Student: What is the target, and where does the binder sit on it?

Tutor: It is a putative acyl carrier protein from Corynebacterium durum, possibly just one domain of it. The site is mostly helical, with exposed hydrophobic side chains bordered by polar and acidic ones.

Student: The target sequence is: MGEQHKATEQGPNAAVAQIIAKAAGVEAEDIGPEKRLVEDLGIDSLTAITLAVQLEQSTKVRIEESDAQMFRTVGDIYAFLSSRP

The starting binder, a nanobody, is: DVQLVESGGGLVQPGGSLRLSCAYSGSTWYIYRVDWYRQAPGKERELVAGIERNILGGADSTNYADSVKGRFTISRDSAKNTVYLQMNSLKPEDTAVYYCNALKLRWSGEDNYWGQGTQVTVSS

Predicted complex (target, then binder):
Amino acid sequence: MGEQHKATEQGPNAAVAQIIAKAAGVEAEDIGPEKRLVEDLGIDSLTAITLAVQLEQSTKVRIEESDAQMFRTVGDIYAFLSSRP
Amino acid sequence: DVQLVESGGGLVQPGGSLRLSCAYSGSTWYIYRVDWYRQAPGKERELVAGIERNILGGADSTNYADSVKGRFTISRDSAKNTVYLQMNSLKPEDTAVYYCNALKLRWSGEDNYWGQGTQVTVSS
């Protein structure tokens, strides 16, 4: 029986997962791509804006409001960031 | 760099109405709160009304000074990055320079931005 079945994120997503975890007040190990930002991680409006600022600072990828409004899950953030040069 | 432009001030008789606008531009989407302040001659600047945006689709949060509650309404047009202050039932005591103030979130804190102010004069 596996005691831990959550995968730790690797590579560029590991840094992003740390930022999301800090914003949500959870451990990075709890950040999987299936996690919903509002329903599972409890992110409210002010925290969502804060997260966008922190991600932009860390990754240097510009995040517009229209981009942020499309993020529903952690995986959506990963996909958005990976699609940028 | 955030730029604020207030407009809508003027001279009005007691009981009249004015609508102030605060348009903000530049790299502005991290603006999470806009407040209206006013300052009458010889007095300290005081908060009149504030609005905090909700980017998750719910209602914005608003608050008012007791002296204006029921007479003034703050609102936001998210599409235009503009905050309005509808001022009804104006009194001579409302005479002041009105300033908008925007709070922008940053990585390690927040920035305040102030407009230049717009004069409101309520006099018969």

How should I read the results?

Tutor: All structures and effects here are computed predictions and may not reflect real binding. Numbering is sequential along each chain, with no antibody scheme. Substitutions are always in the binder, and each trial modifies the best design so far, the incumbent.

Initially, the binder's CDR1 loop places W29 against target I63, E64, E65 and A68, and Y32 against target L46. CDR2 lies around target S45 and I49, while CDR3 reaches target L46, I49, Q54 and Q57.

Student: Is Y30H, in CDR1, predicted to help or hurt?

Tutor: It helps, and becomes the incumbent. Tyrosine rests on target A52 and V53 and hydrogen-bonds to target E56. Histidine keeps that bond and V53 but trades A52 for I49, which binder R53 stops touching. The smaller polar ring may fit this hydrophobic edge better.

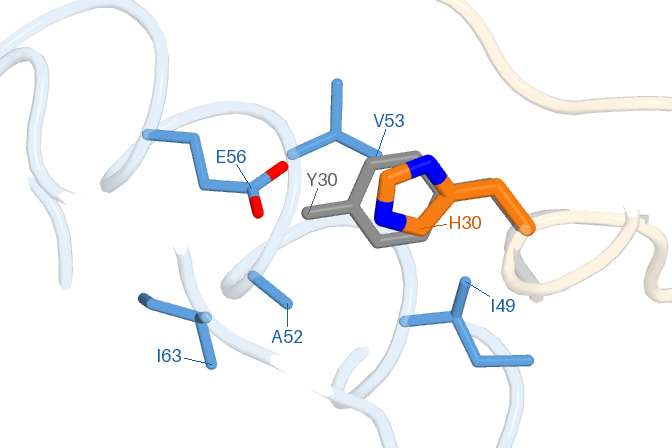
Y30H is shown with the old side chain gray, the new one orange, and target residues including I49, V53 and E56 blue. In every panel, a dashed line is a polar contact in that particular model; the text follows the consensus of the predictions, so the two can differ.

Student: How should I55L, in CDR2, rank against the incumbent?

Tutor: Far below it in predicted binding. Isoleucine nestles against target S45, A48 and I49, and its backbone hydrogen-bonds to S45. With leucine, the binder has no reliable placement. The two are equally large but branch at different carbons, suggesting that shape matters here.

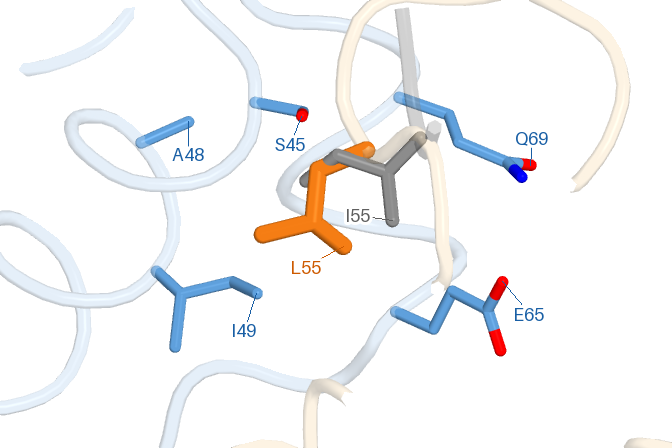
I55L is shown with target S45, A48 and I49.

Student: Do H30Y and N54S together strengthen predicted binding?

Tutor: No, it weakens greatly, and the binder's position becomes uncertain. Binder H30 had touched target I49, V53 and E56, and binder N54, in CDR2, had touched target S45. The starting design docks with tyrosine at 30, which casts suspicion on N54S, but this trial does not separate them.

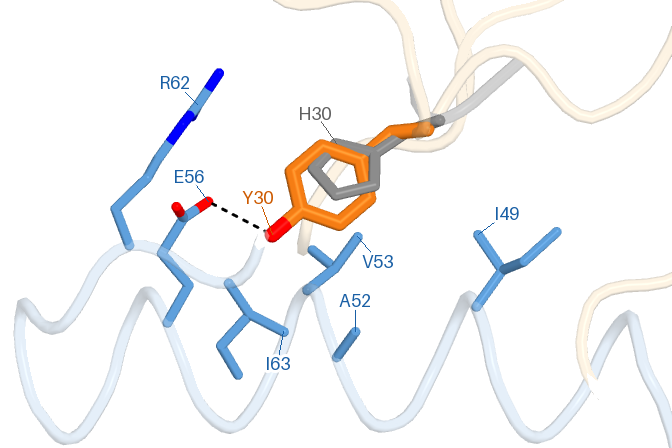
H30Y is shown with target I49, A52, V53 and E56.

Student: Does H30Y with R53M help or hurt?

Tutor: It hurts the prediction badly, leaving no convincing arrangement. In the incumbent, binder R53 in CDR2 forms a salt bridge with target E65 and a backbone hydrogen bond to target S45. Methionine is long but uncharged, so losing the bridge is a plausible cause, though position 30 changes too.

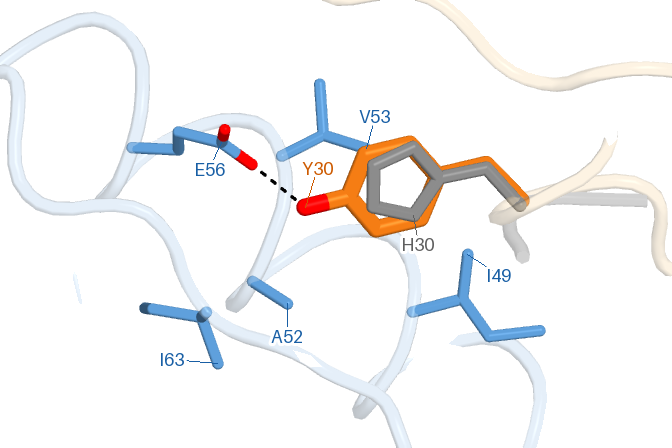
H30Y is shown with target I49, V53 and E56.

Student: Where does I55F rank?

Tutor: Far below the incumbent, with no trustworthy predicted complex. Phenylalanine is hydrophobic too, but its broad ring may not fit where isoleucine meets target S45, A48 and I49.

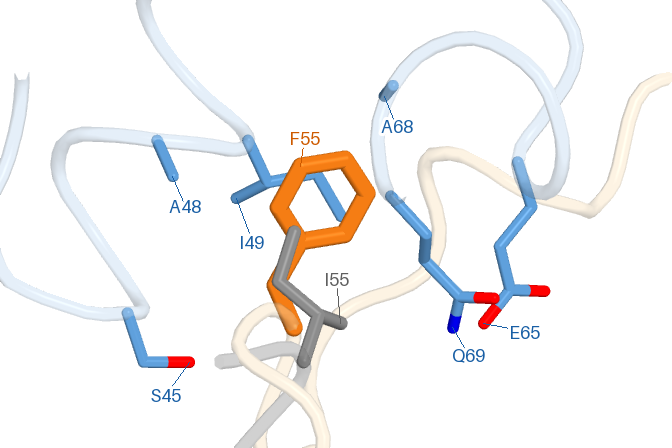
I55F is shown with target S45, A48 and I49.

Student: Does I55K bring stronger binding?

Tutor: No, predicted binding is much weaker, and no dependable placement emerges. Lysine puts a flexible, charged chain beside nonpolar target A48 and I49, probably a poor substitute for isoleucine's compact shape.

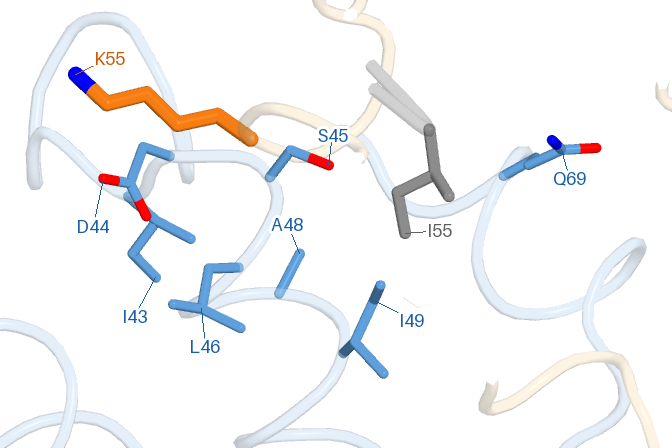
I55K is shown on the earlier design's pose, with target S45, A48 and I49.

Student: Does W107S, in CDR3, help or hurt?

Tutor: Neither: the prediction is about level, so the incumbent stays. Tryptophan leans on target Q57, and serine keeps that contact while adding a hydrogen bond to it. Elsewhere, binder N54 loses target S45 and binder L105 loses target T50. The large ring seems dispensable beside this polar patch.

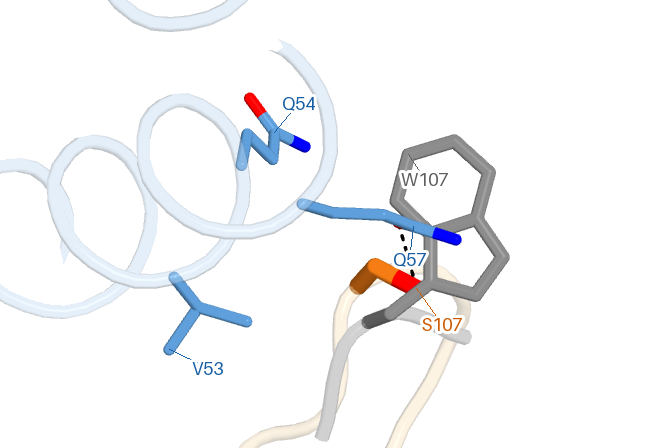
W107S is shown with target V53, Q54 and Q57.

Student: How should H30F with I55L rank?

Tutor: Far lower in predicted binding, with the docking unresolved. Phenylalanine cannot reproduce histidine's hydrogen bond to target E56, and leucine reshapes the contact with target A48 and I49. I55L alone already has this effect, so we learn little about H30F.

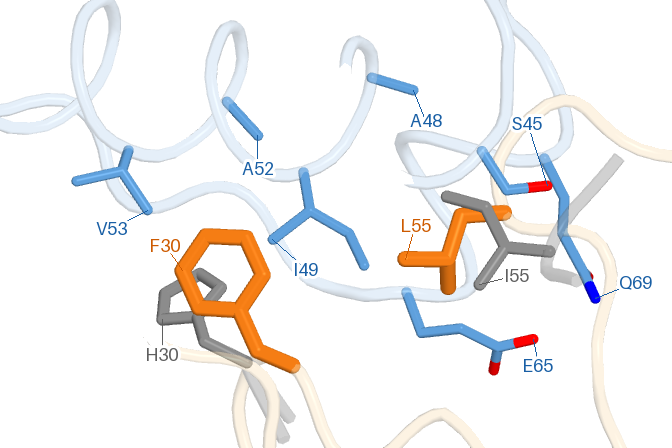
I55L and H30F are shown with target S45, A48, I49 and V53.

Student: Does N54G strengthen binding?

Tutor: No, predicted binding falls sharply, and the binder finds no settled position. Asparagine's contact with target S45 seems too modest to explain that. It may help shape CDR2, a loop that glycine would loosen.

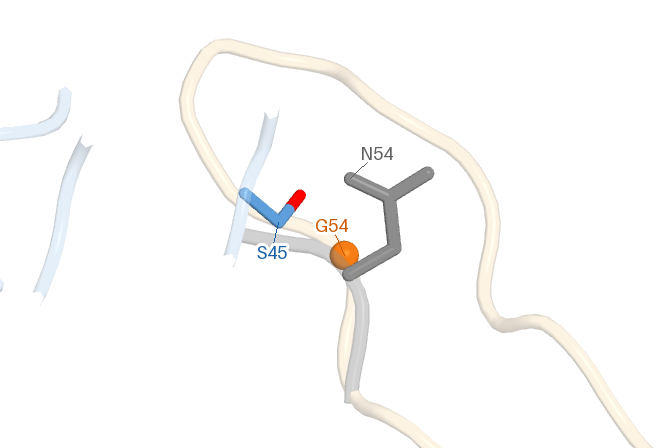
N54G is shown with target S45.

Student: Does H30R with N54G help or hurt?

Tutor: It hurts heavily, again without a credible predicted complex. Arginine could in principle pair with target E56, histidine's hydrogen-bond partner, but it does not rescue N54G. Its own effect remains unknown.

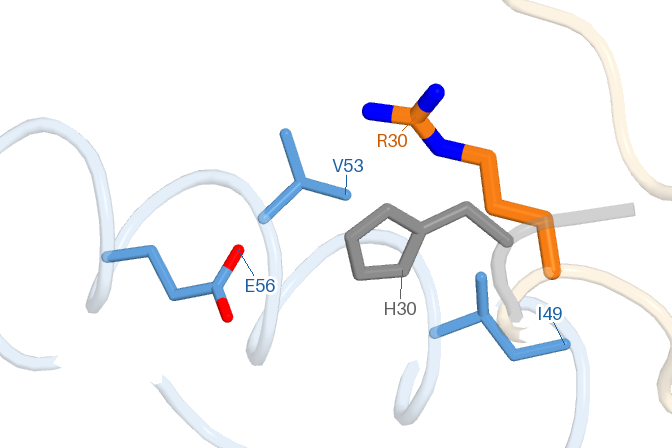
H30R is shown with target I49, V53 and E56.

Student: Where does W107Y rank?

Tutor: Above the incumbent in predicted binding, so it is carried forward alongside Y30H. Tryptophan touches only target Q57 at this stage. Tyrosine lies against both target Q54 and Q57, and its backbone hydrogen-bonds to Q54. The narrower ring may let CDR3 settle against the helix while covering more of it than serine does.

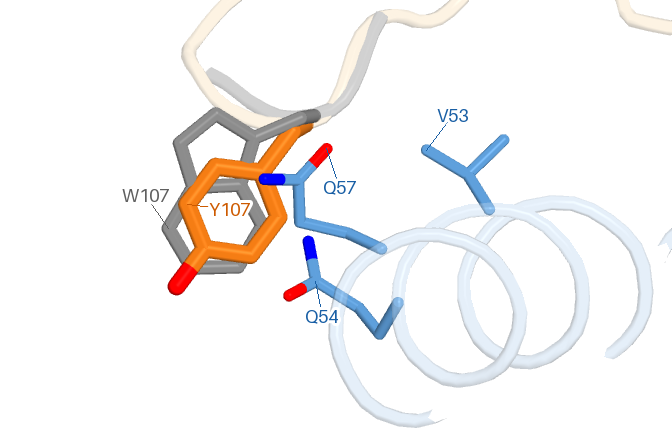
W107Y is shown with target V53, Q54 and Q57.

Student: Do E52N in CDR2 and L105I in CDR3 bring stronger binding?

Tutor: Yes, stronger binding is predicted, and both join the incumbent. Binder E52 only grazes target L46, and asparagine there has no consistent target contact. At 105, isoleucine keeps leucine's contacts with target L46, I49 and T50 and adds V53, while binder N54 eases away from target S45. Broader hydrophobic packing could help, as could removing a negative charge near an acidic target. Neither substitution can be credited alone.

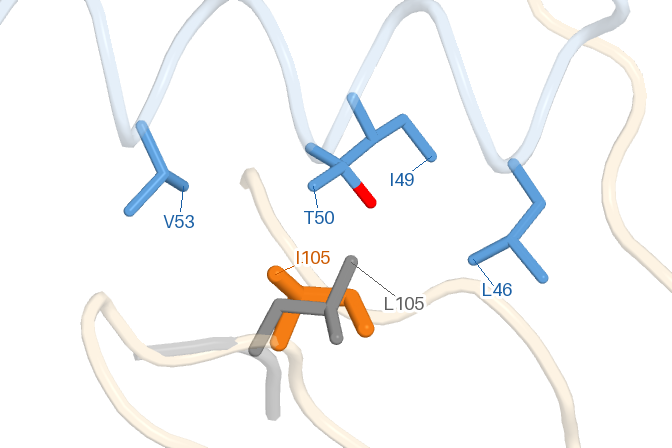
L105I is shown with target L46, I49, T50 and V53.

Student: Does R53D help or hurt?

Tutor: It hurts severely in the prediction, and the binder cannot be placed with confidence. Arginine pairs with target E65, whereas aspartate is short and shares that glutamate's negative charge. An attraction is probably lost, and repulsion may replace it.

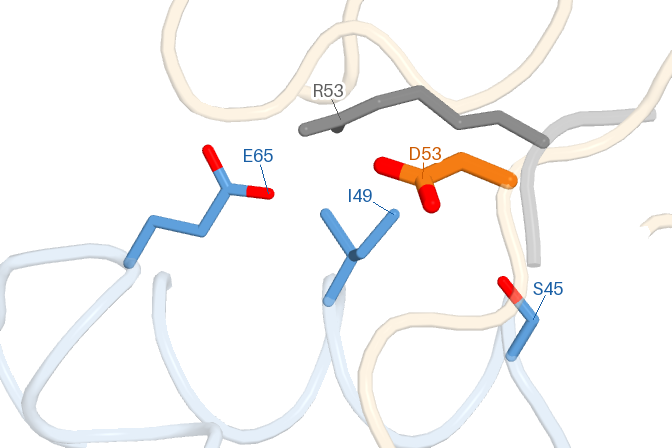
R53D is shown with target S45, I49 and E65.

Student: How does I55L rank against the present incumbent?

Tutor: Below it in predicted binding, though this time the binder has a defined position. Leucine keeps the backbone hydrogen bond to target S45 and the contact with I49, but no longer packs against S45 or A48. Binder N54 gains a hydrogen bond to S45 while binder R53 loses its own. This supports the idea that isoleucine's branching suits the spot.

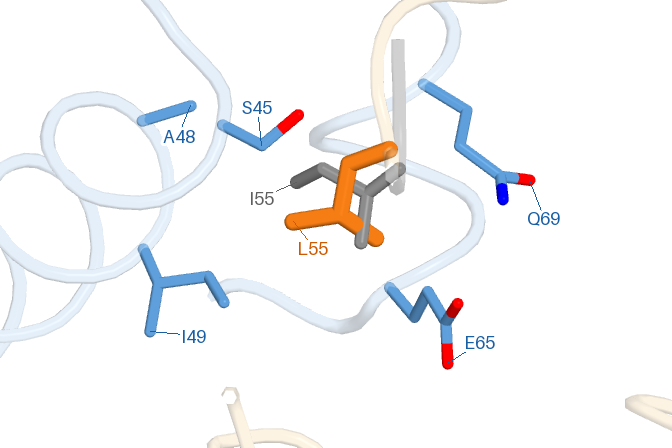
I55L is shown with target S45, A48 and I49.

Student: Does N54I strengthen binding?

Tutor: No, predicted binding is far weaker. Both asparagine and isoleucine merely brush target S45, but the neighbors change. Binder I55 loses target A48, and binder L56 leaves target D44 and S45 while gaining V38. As with glycine, the likely explanation is that asparagine holds the loop in shape.

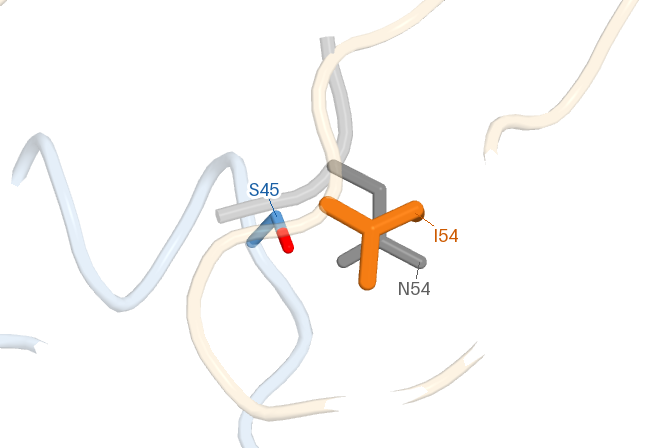
N54I is shown with target S45.

Student: Does R53H with Y107H help or hurt?

Tutor: It hurts predicted binding greatly. Histidine at 53 retains the backbone bond to target S45 but lacks the salt bridge to E65. Histidine at 107 keeps the backbone bond to target Q54 and the contact with Q57, but trades packing on Q54 for another hydrogen bond. Binder W29 also loses target A68, and binder I105 loses target T50. The missing bridge fits the other results at 53, but neither substitution is isolated.

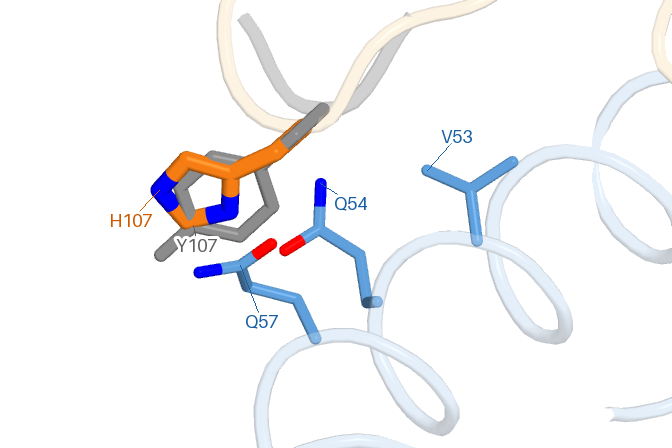
Y107H is shown with target V53, Q54 and Q57.

Student: Where does H30D rank?

Tutor: Far below the incumbent in predicted binding. Histidine now sits on target I49 and V53, without its earlier bond to E56. Aspartate hardly reaches those two hydrophobic residues, and binder Y107 loses its backbone bond to target Q54. A short acid probably covers this surface poorly and may be repelled by target E56.

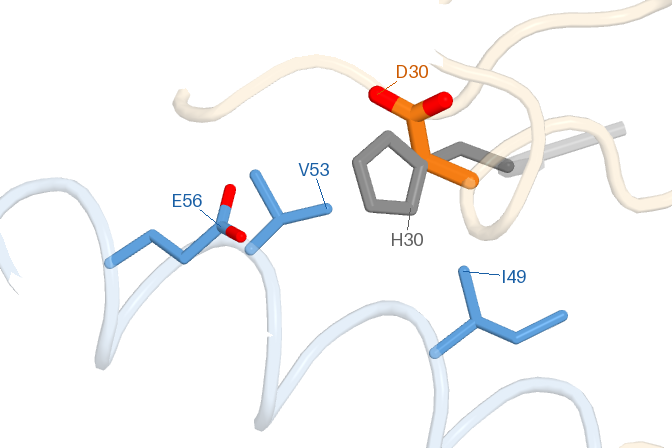
H30D is shown with target I49, V53 and E56.

Student: Does R53G bring stronger binding?

Tutor: No, predicted binding drops steeply, with no reliable docking. Glycine has no side chain to reach target E65, and its flexibility may also unsettle the backbone that bonds to target S45.

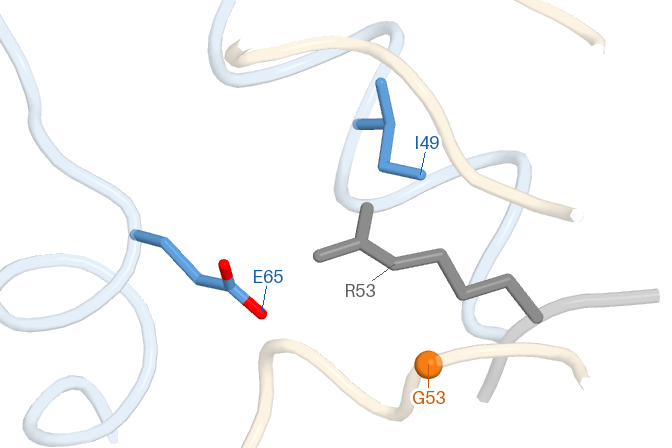
R53G is shown with target I49 and E65.

Student: Which design is best overall?

Tutor: The one carrying Y30H, E52N, L105I and W107Y. Its predicted binding is far better than the start's, although confidence in the modelled interface is only moderate.

Its sequence is: DVQLVESGGGLVQPGGSLRLSCAYSGSTWHIYRVDWYRQAPGKERELVAGINRNILGGADSTNYADSVKGRFTISRDSAKNTVYLQMNSLKPEDTAVYYCNALKIRYSGEDNYWGQGTQVTVSS

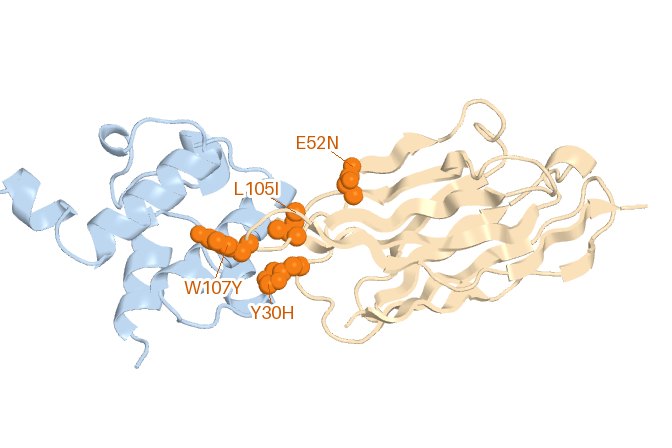
The final complex is shown with the target pale blue, the binder pale orange, and side chains that differ from the start as orange spheres.

Student: So what does this target want from a binder?

Tutor: The predictions favor close hydrophobic coverage of target L46, I49 and V53, with polar contacts around it. Binder H30 provides a compact ring on I49 and V53, and binder I105 spans all three, though its benefit is seen only together with E52N. Binder Y107 suits target Q54 and Q57, at a position that also tolerates serine.

In CDR2, they favor a long, positive arginine at 53 for target E65, asparagine at 54, apparently for loop shape, and isoleucine at 55 against target S45, A48 and I49. Binder W29, Y32 and L56 also line the interface but are never varied, so their preferences are unknown.

The predictions argue against aspartate at binder position 30, removing the positive charge at 53, glycine or isoleucine at 54, and a ring, a lysine or even the closely related leucine at 55.